# Fitting a minibinder to a charged site on an AIG2 family protein

A protein surface rich in arginine, lysine and glutamate poses a chemical problem. Its charged groups are comfortable in water, so a binder that covers them must offer something in return, while also finding enough nonpolar surface to pack against. Our target, an AIG2 family protein from Paraburkholderia silvatlantica, presents such a site, built mostly from helices and loops. The binder is an 82-residue helical minibinder.

Target sequence: MDSSSEFSYFAYGSNMSVRRLVARLPSARVVTTGFVTGYKLAFDKLSKKDGSGKCDCEHTGNGGDRVYGVIFSVVRGERQALDTFEGAGKGYEPLSVRVETATGGVYALTYVATKKQPGLQPYHWYKQHVLVGAREANLPDDYVRAIEAVVSIDDPDSARTETELRAYSAI

Starting binder sequence: SKKEELEELKKKFEKYMKQNREKLISMGADMDDLEFRIALMLNDTEDDADVEDVLGIAAIIFKKKGLTEKQIKETLKEVLNQ

The two are predicted to dock like this:
Amino acid sequence: MDSSSEFSYFAYGSNMSVRRLVARLPSARVVTTGFVTGYKLAFDKLSKKDGSGKCDCEHTGNGGDRVYGVIFSVVRGERQALDTFEGAGKGYEPLSVRVETATGGVYALTYVATKKQPGLQPYHWYKQHVLVGAREANLPDDYVRAIEAVVSIDDPDSARTETELRAYSAI
Amino acid sequence: SKKEELEELKKKFEKYMKQNREKLISMGADMDDLEFRIALMLNDTEDDADVEDVLGIAAIIFKKKGLTEKQIKETLKEVLNQ
């Protein structure tokens, strides 16, 4: 398969922040936005690295539930990189999902949590990435407000917080 | 442990970039941007990630910053030998 060809990637968590994603995955480009039906956004994926809560696309089966996100195009040569920082096989698994967009359904690669735990809270910097991405994508106001309402906590590793939030300090 | 290996790799990258700034600049790197992208990549990596996979991400970042395939291979070898 040609490594210069592209695939579609649906980001619904911290990777919706274009600046953050492109810093690590330089070929990524926004195509459109959309949602998957029958899923609810949760911060219940356990980070093995730090114990905090990360985003999950939780299957509910309820037609009123949606997870909104961004469809990126990515060159196939960067797939291994995406799998690595998404933690494929290490708390997430890749999945092809049908994303509803303004122009119809599009199949895209996404990552769903396999290590889930109730009662987790995201770090402030992680929630900030999700919020920046959601606002950049102009996701619905009530969806963004629901994310804003999620309780987040300080990361005891202040150097990590500084590095992560540096993405926005020049804005 | 894999966590220790990844922390050592992070230190090797930081040391290498500090000591080789002029060389990397001559290859086309914006050093503040390169250092930020590498640090962010290392923050995202789970503690049990394979070092070879992490080096693959670093290679992608170097390529975006203008390094040739030959320069990338040599740079990563030099980082590991710190």

All structures and outcomes here are computed, and none has been tested by experiment.

In the starting model, the binder's second helix lies against target Arg20, Ala23, Arg24 and the stretch from Glu164 to Ala167. The loop that follows passes target Lys45, Lys48, Lys49 and Lys90. The third helix meets target Pro26 and the stretch from Glu78 to Thr84. Each candidate makes one replacement in the running best, which at first is the starting design.

## 1. Isoleucine 57 to phenylalanine

What this replacement does to predicted binding, relative to the running best, is reduce it sharply. Binder Ile57, in the third helix, packs against target Ala81 and Thr84. With phenylalanine there, the binder has no reliable placement on the target, so there are no new contacts to inspect. A reasonable inference is that a compact, branched side chain fits against this target helix, while a rigid ring needs more room. Ile57 stays.

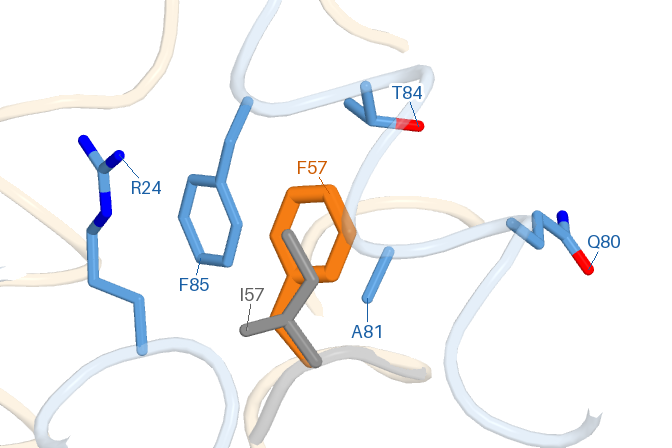
Isoleucine 57 to phenylalanine near target Arg24, Gln80, Ala81, Thr84 and Phe85, with the old side chain gray, the new one orange and target residues blue, as in all the close-ups. In every panel, a dashed line is a polar contact in that particular model; the text goes by what most predictions agree on, which may be fewer bonds.

## 2. Isoleucine 61 to phenylalanine

In the Phe61 variant, the modelled interaction with the target is greatly weakened. Binder Ile61, one turn farther along the third helix, only grazes target Ala23. A larger side chain might be expected to close the gap, yet this variant settles into no trustworthy arrangement. The contacts do not explain why. We learn only that the replacement fares badly in this particular sequence, and the starting design remains the running best.

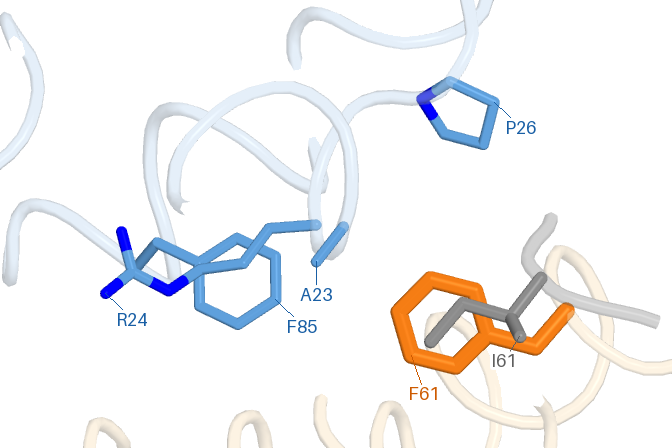
Isoleucine 61 to phenylalanine, with target Ala23, Arg24, Pro26 and Phe85.

## 3. Aspartate 48 to phenylalanine

Next to the running best, the Phe48 variant is predicted to bind the target worse. Binder Asp48, in the loop, forms a salt bridge with target Lys48 and rests against target Lys90. Phenylalanine cannot pair with a positive charge as a carboxylate does, and the variant's position on the target is uncertain. Losing a negative charge beside these lysines is a plausible cause. The aspartate is kept.

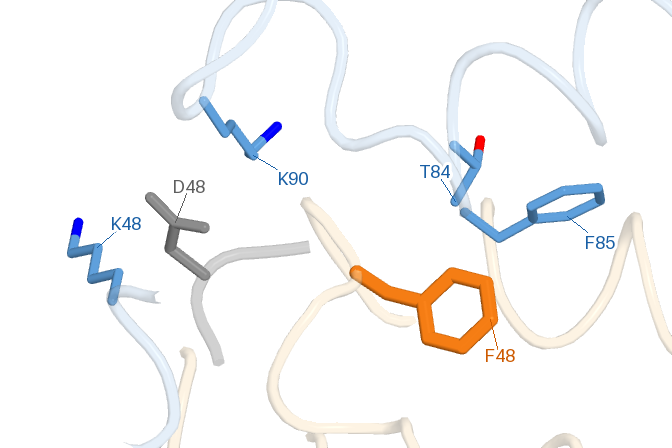
Aspartate 48 to phenylalanine, with the variant laid onto the earlier design's pose and target Lys48, Thr84, Phe85 and Lys90 drawn.

## 4. Asparagine 43 to glutamate

The expected effect on affinity of glutamate at position 43 is strongly detrimental. Binder Asn43, near the end of the second helix, makes a backbone hydrogen bond to target Lys49. Glutamate has the same backbone, yet no dependable complex emerges. Target Glu164 is nearby and binder Asp44 already lies close to it, so another carboxylate may crowd too much negative charge into one place. The replacement is dropped.

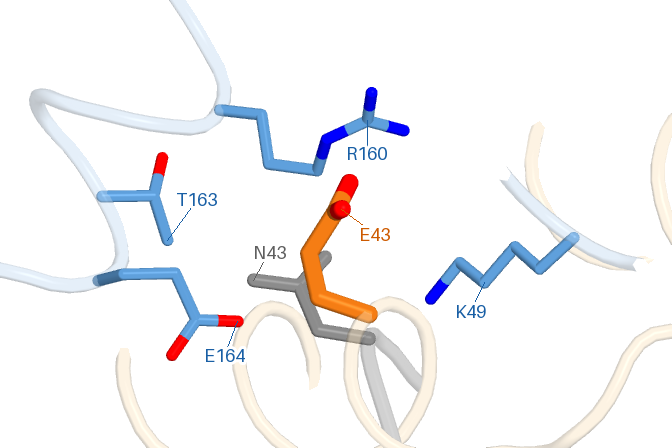
Asparagine 43 to glutamate, with target Lys49, Arg160, Thr163 and Glu164.

## 5. Phenylalanine 36 to tyrosine

Relative to the running best, tyrosine at position 36 improves predicted binding. Binder Phe36, in the second helix, packs against target Arg166 and Ala167. Tyrosine keeps the contact with Arg166 and gives up Ala167, while binder Asn43 comes to rest against target Arg160.

The ring can still lie along the arginine, and its hydroxyl may suit these polar surroundings better than a bare ring edge. No hydrogen bond from that hydroxyl appears, however, so this is only an inference. Tyr36 is carried forward.

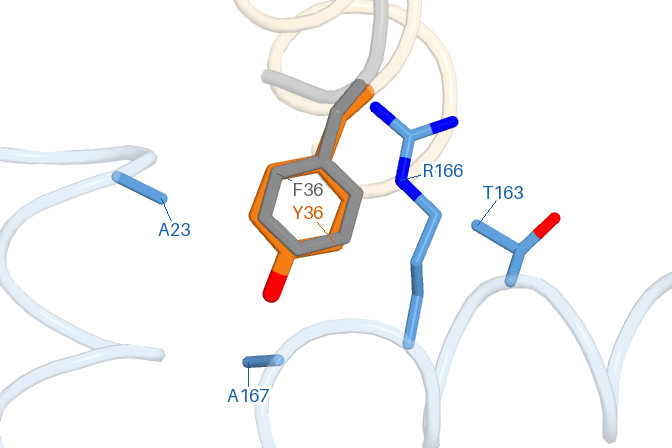
Phenylalanine 36 to tyrosine, with target Ala23, Thr163, Arg166 and Ala167.

## 6. Threonine 45 to isoleucine

In the Ile45 variant, the computed interaction with the target is strengthened. Binder residue 45, in the loop, makes a backbone hydrogen bond to target Lys49 both before and after the replacement. Elsewhere, the backbone hydrogen bond between binder Asp32 and target Arg166 disappears.

These contacts do not account for the gain. Both side chains branch at the beta carbon, so isoleucine may preserve the loop's shape while adding modest nonpolar surface. Ile45 joins Tyr36 in the running best.

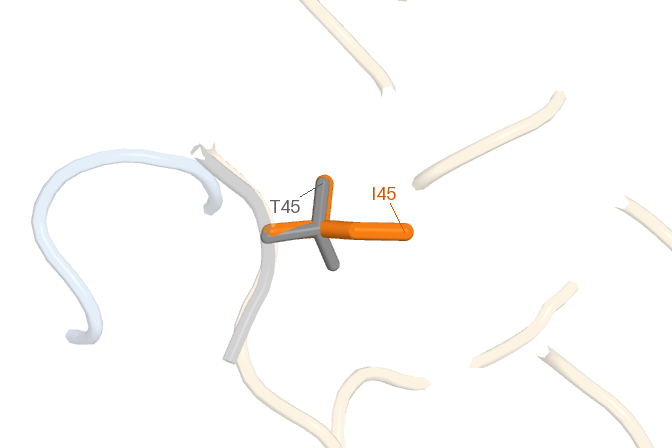
Threonine 45 to isoleucine, with no target residue close enough to be drawn.

## 7. Isoleucine 61 to phenylalanine, with Tyr36 and Ile45 present

Next to the running best, this Phe61 variant is predicted to bind far better. Where binder Ile61 only brushes target Ala23, the ring packs against target Arg24. Binder Glu46 gains contact with target Lys90 and binder Asp53 with target Gln80, although binder Ile60 leaves target Glu78.

An aromatic face is a good partner for arginine's long chain and flat guanidinium group, which may explain the gain. Yet the same replacement fares very badly in candidate 2. The sequences differ only at positions 36 and 45, and we cannot tell whether one or both make the difference. The lesson is that an outcome depends on the surrounding sequence. Phe61 is carried forward.

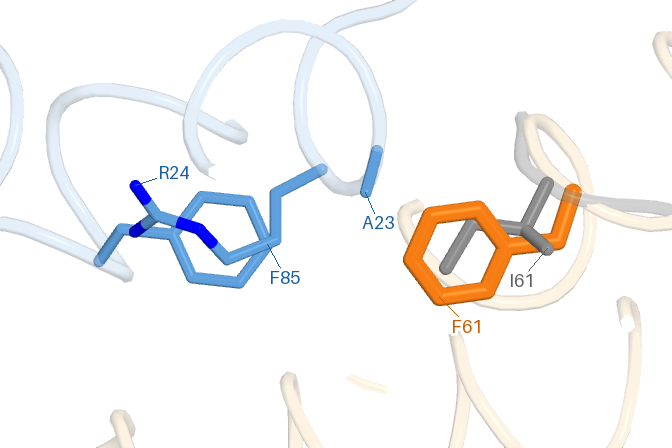
Isoleucine 61 to phenylalanine, with target Ala23, Arg24 and Phe85.

## 8. Aspartate 48 to tyrosine

The predicted effect on affinity of tyrosine at position 48 is severely detrimental. Binder Asp48 has a salt bridge to target Lys48 and packs on target Lys90. Tyrosine instead packs on Lys48 and has a backbone hydrogen bond with Lys90. The loop also loosens, with binder Ile45, Glu46 and Asp47 losing their packing against target Phe85, Lys90 and Lys49, respectively.

Together with candidate 3, this suggests that an aromatic ring is a poor substitute for the carboxylate, whether through lost charge or added bulk. Asp48 stays.

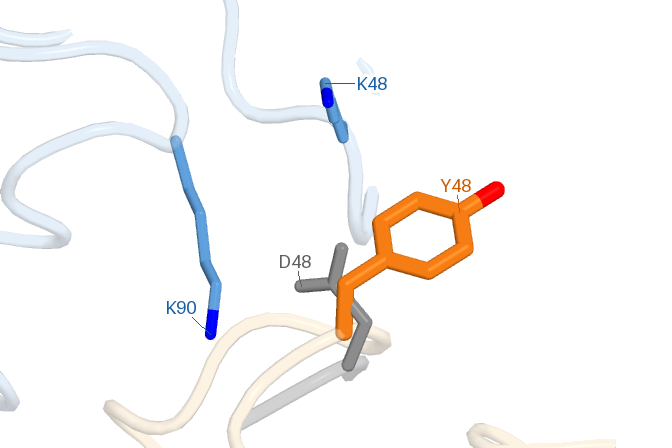
Aspartate 48 to tyrosine, with target Lys48 and Lys90.

## 9. Leucine 42 to phenylalanine

What phenylalanine at position 42 does to modelled binding is improve it. This binder residue, in the second helix, makes a backbone hydrogen bond to target Lys49 with either side chain. Binder Ile60 regains target Glu78, and binder Glu46 loses target Lys90.

The ring itself finds no target partner, so the contacts leave the improvement unexplained. It may act indirectly, by steadying the binder where the helix gives way to the loop. Phe42 enters the running best.

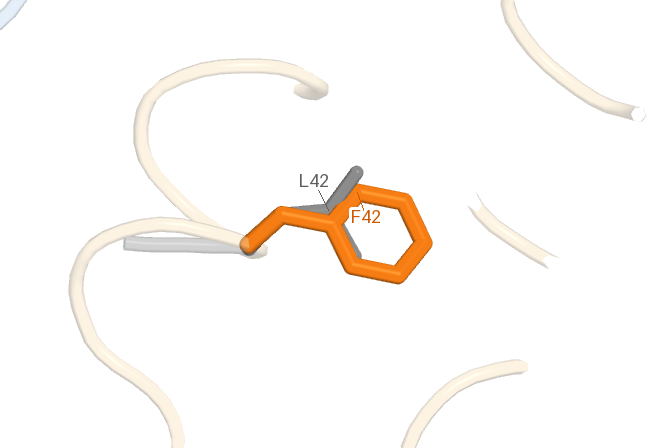
Leucine 42 to phenylalanine, with no target residue near enough to be shown.

## 10. Phenylalanine 61 to tryptophan

In the Trp61 variant, the predicted interaction is much weakened. Binder Phe61 packs on target Arg24, whereas tryptophan lies against target Pro26. Binder Arg37 loses its hydrogen bond to the backbone of target Val22, and binder Met41 and Ile45 both part from target Phe85. Binder Asp32 gains a salt bridge with target Arg166, but binder Asp44 approaches the like charge of target Glu164.

The larger ring system probably cannot occupy the space beside Arg24 and disturbs the surrounding fit. Phe61 is retained.

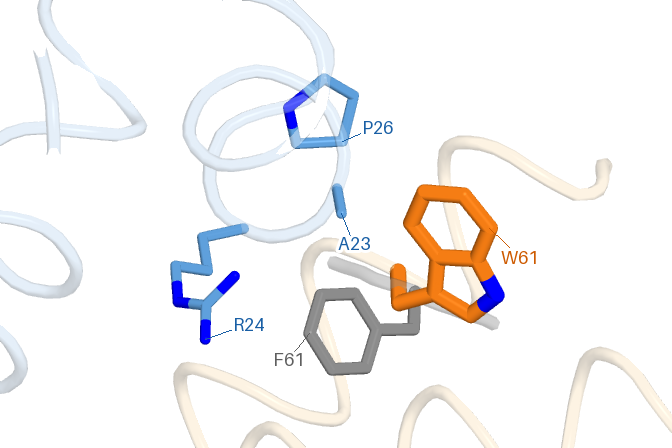
Phenylalanine 61 to tryptophan, with target Ala23, Arg24 and Pro26.

## 11. Aspartate 32 to arginine

The Arg32 variant is predicted to bind about as well as the running best. Binder Asp32, early in the second helix, again has its backbone hydrogen bond to target Arg166 in the running best. Arginine makes no lasting target contact, and binder Leu40 loses touch with target Thr163. Since even a charge reversal matters so little, this position appears peripheral. The running best is unchanged.

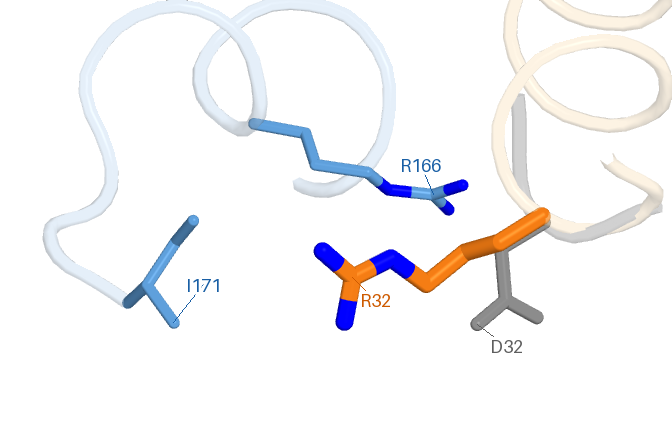
Aspartate 32 to arginine, with target Arg166 and Ile171.

## 12. Alanine 39 to tyrosine

The computed effect on affinity of tyrosine at position 39 is detrimental. Binder Ala39, in the second helix, makes only glancing contact with target Thr163. Tyrosine packs on target Thr163 and Glu164 and hydrogen bonds to the latter.

Its neighbours pay for this. Binder Leu40 loses those same target residues and shifts toward target Ala23, binder Arg37 loses its bond to the backbone of target Val22, and binder Asp44 nears Glu164. Binder Ile45 picks up target Thr84, but on balance the ring seems to displace more useful contacts than it supplies. Ala39 stays.

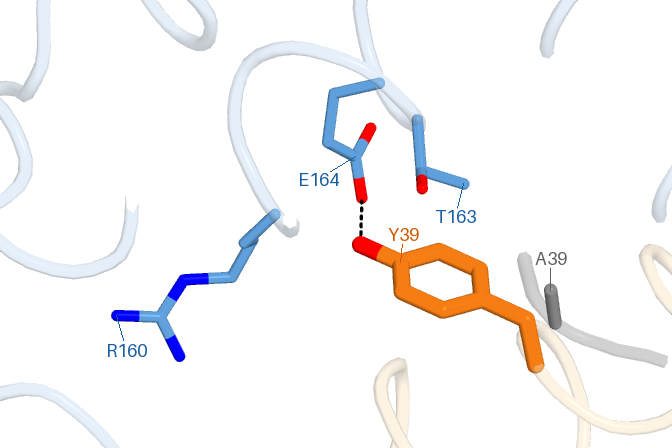
Alanine 39 to tyrosine, with target Arg160, Thr163 and Glu164.

## 13. Isoleucine 45 to tryptophan

Relative to the running best, tryptophan at position 45 greatly reduces predicted binding. Binder Ile45 now packs against target Phe85, besides making its backbone hydrogen bond to target Lys49. With tryptophan, the binder cannot be placed with confidence. Threonine is accommodated here and isoleucine does better, so we may infer that a nonpolar side chain helps only while it stays compact. Ile45 is kept.

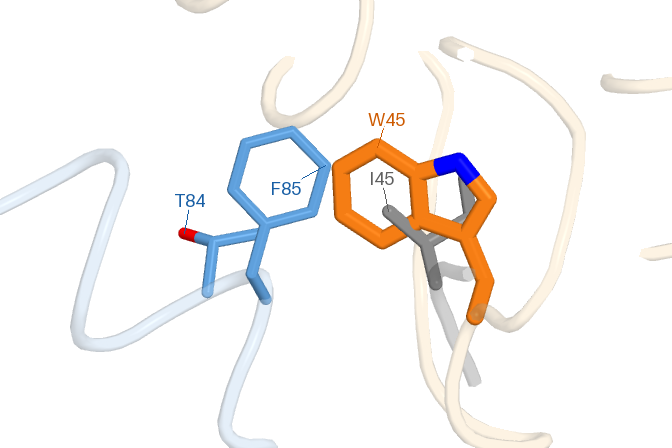
Isoleucine 45 to tryptophan, with target Thr84 and Phe85.

## 14. Aspartate 53 to asparagine

In the Asn53 variant, the modelled interaction is essentially preserved. Binder Asp53, in the third helix, hydrogen bonds to target Gln80 and packs on target Gln80 and Thr84. Asparagine, nearly identical in shape, keeps the packing without the hydrogen bond. Shape therefore seems to matter more here than the charge or that bond. With no clear gain, Asp53 stays.

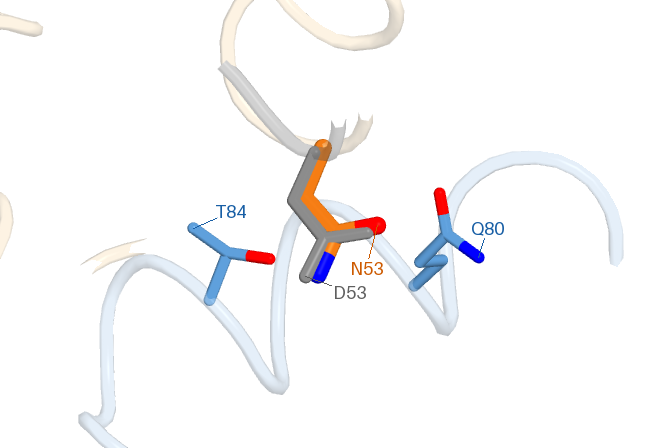
Aspartate 53 to asparagine, with target Gln80 and Thr84.

## 15. Aspartate 44 to glutamate

Next to the running best, the Glu44 variant is expected to bind about equally well. Binder Asp44, at the end of the second helix, forms salt bridges with target Arg20 and Arg24 and packs on target Arg24 and Phe85. The longer glutamate keeps Arg20 and Phe85, loses Arg24 and comes close to target Glu164. Meanwhile binder Glu46 regains target Lys90. A carboxylate paired with Arg20 may be sufficient, or the gains and losses may cancel. Asp44 is retained.

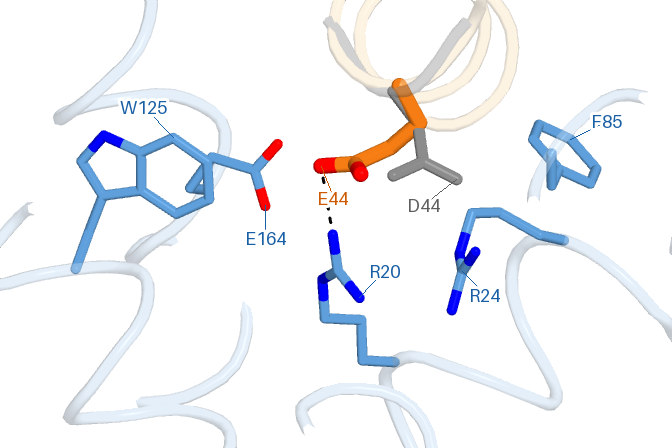
Aspartate 44 to glutamate, with target Arg20, Arg24, Phe85, Trp125 and Glu164.

## 16. Asparagine 43 to serine

For serine at position 43, essentially no effect on affinity is expected. The backbone hydrogen bond to target Lys49 survives. Binder Asn43 packs on target Arg160, whereas serine hydrogen bonds to target Glu164. Binder Asp44 also draws near Glu164, and binder Tyr36 loses target Thr163.

Compare candidate 4, made in an earlier sequence. Neutral asparagine and serine are both tolerated while glutamate is not, which fits a penalty for negative charge or extra length. Asn43 stays.

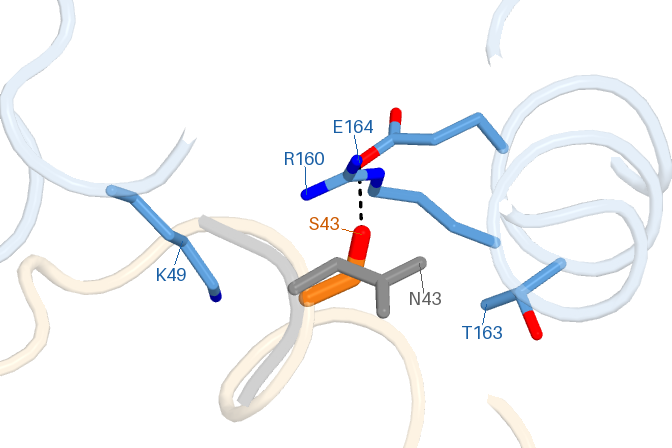
Asparagine 43 to serine, with target Lys49, Arg160, Thr163 and Glu164.

## What this target wants from a binder

The best design overall is candidate 9, carrying Tyr36, Phe42, Ile45 and Phe61. It is predicted to bind far better than the starting design, and its interface is modelled with confidence.

Final binder sequence: SKKEELEELKKKFEKYMKQNREKLISMGADMDDLEYRIALMFNDIEDDADVEDVLGIAAIFFKKKGLTEKQIKETLKEVLNQ

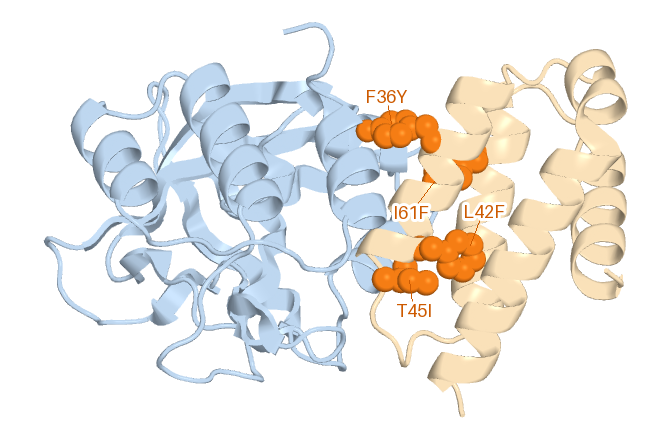
The whole final complex, with the target pale blue, the binder pale orange and the side chains that differ from the start as orange spheres.

The predictions favor a binder that answers the target's positive charges with carboxylates: aspartate or glutamate at binder position 44 for target Arg20, and aspartate at 48 for target Lys48. Binder Glu46, paired with target Lys45, fits this pattern but is untested, as are binder Arg37 and Leu40 along the second helix. Backbone hydrogen bonds from binder positions 42, 43 and 45 hold target Lys49, and position 43 suits a small, neutral, polar side chain.

For packing, the predictions favor tyrosine at binder position 36 against target Arg166 and phenylalanine at 61 against target Arg24, the latter only once Tyr36 and Ile45 are present. Phenylalanine at 42 also helps, apparently indirectly. Isoleucine suits positions 45 and 57, beside target Phe85, while positions 32 and 53 tolerate the replacements tried.

They disfavor glutamate at binder position 43, aromatic rings at 39, 48 and 57, and tryptophan at 45 or 61. In these models, added bulk is a poor bargain when it costs an existing charge pair or pushes neighbouring side chains off the target.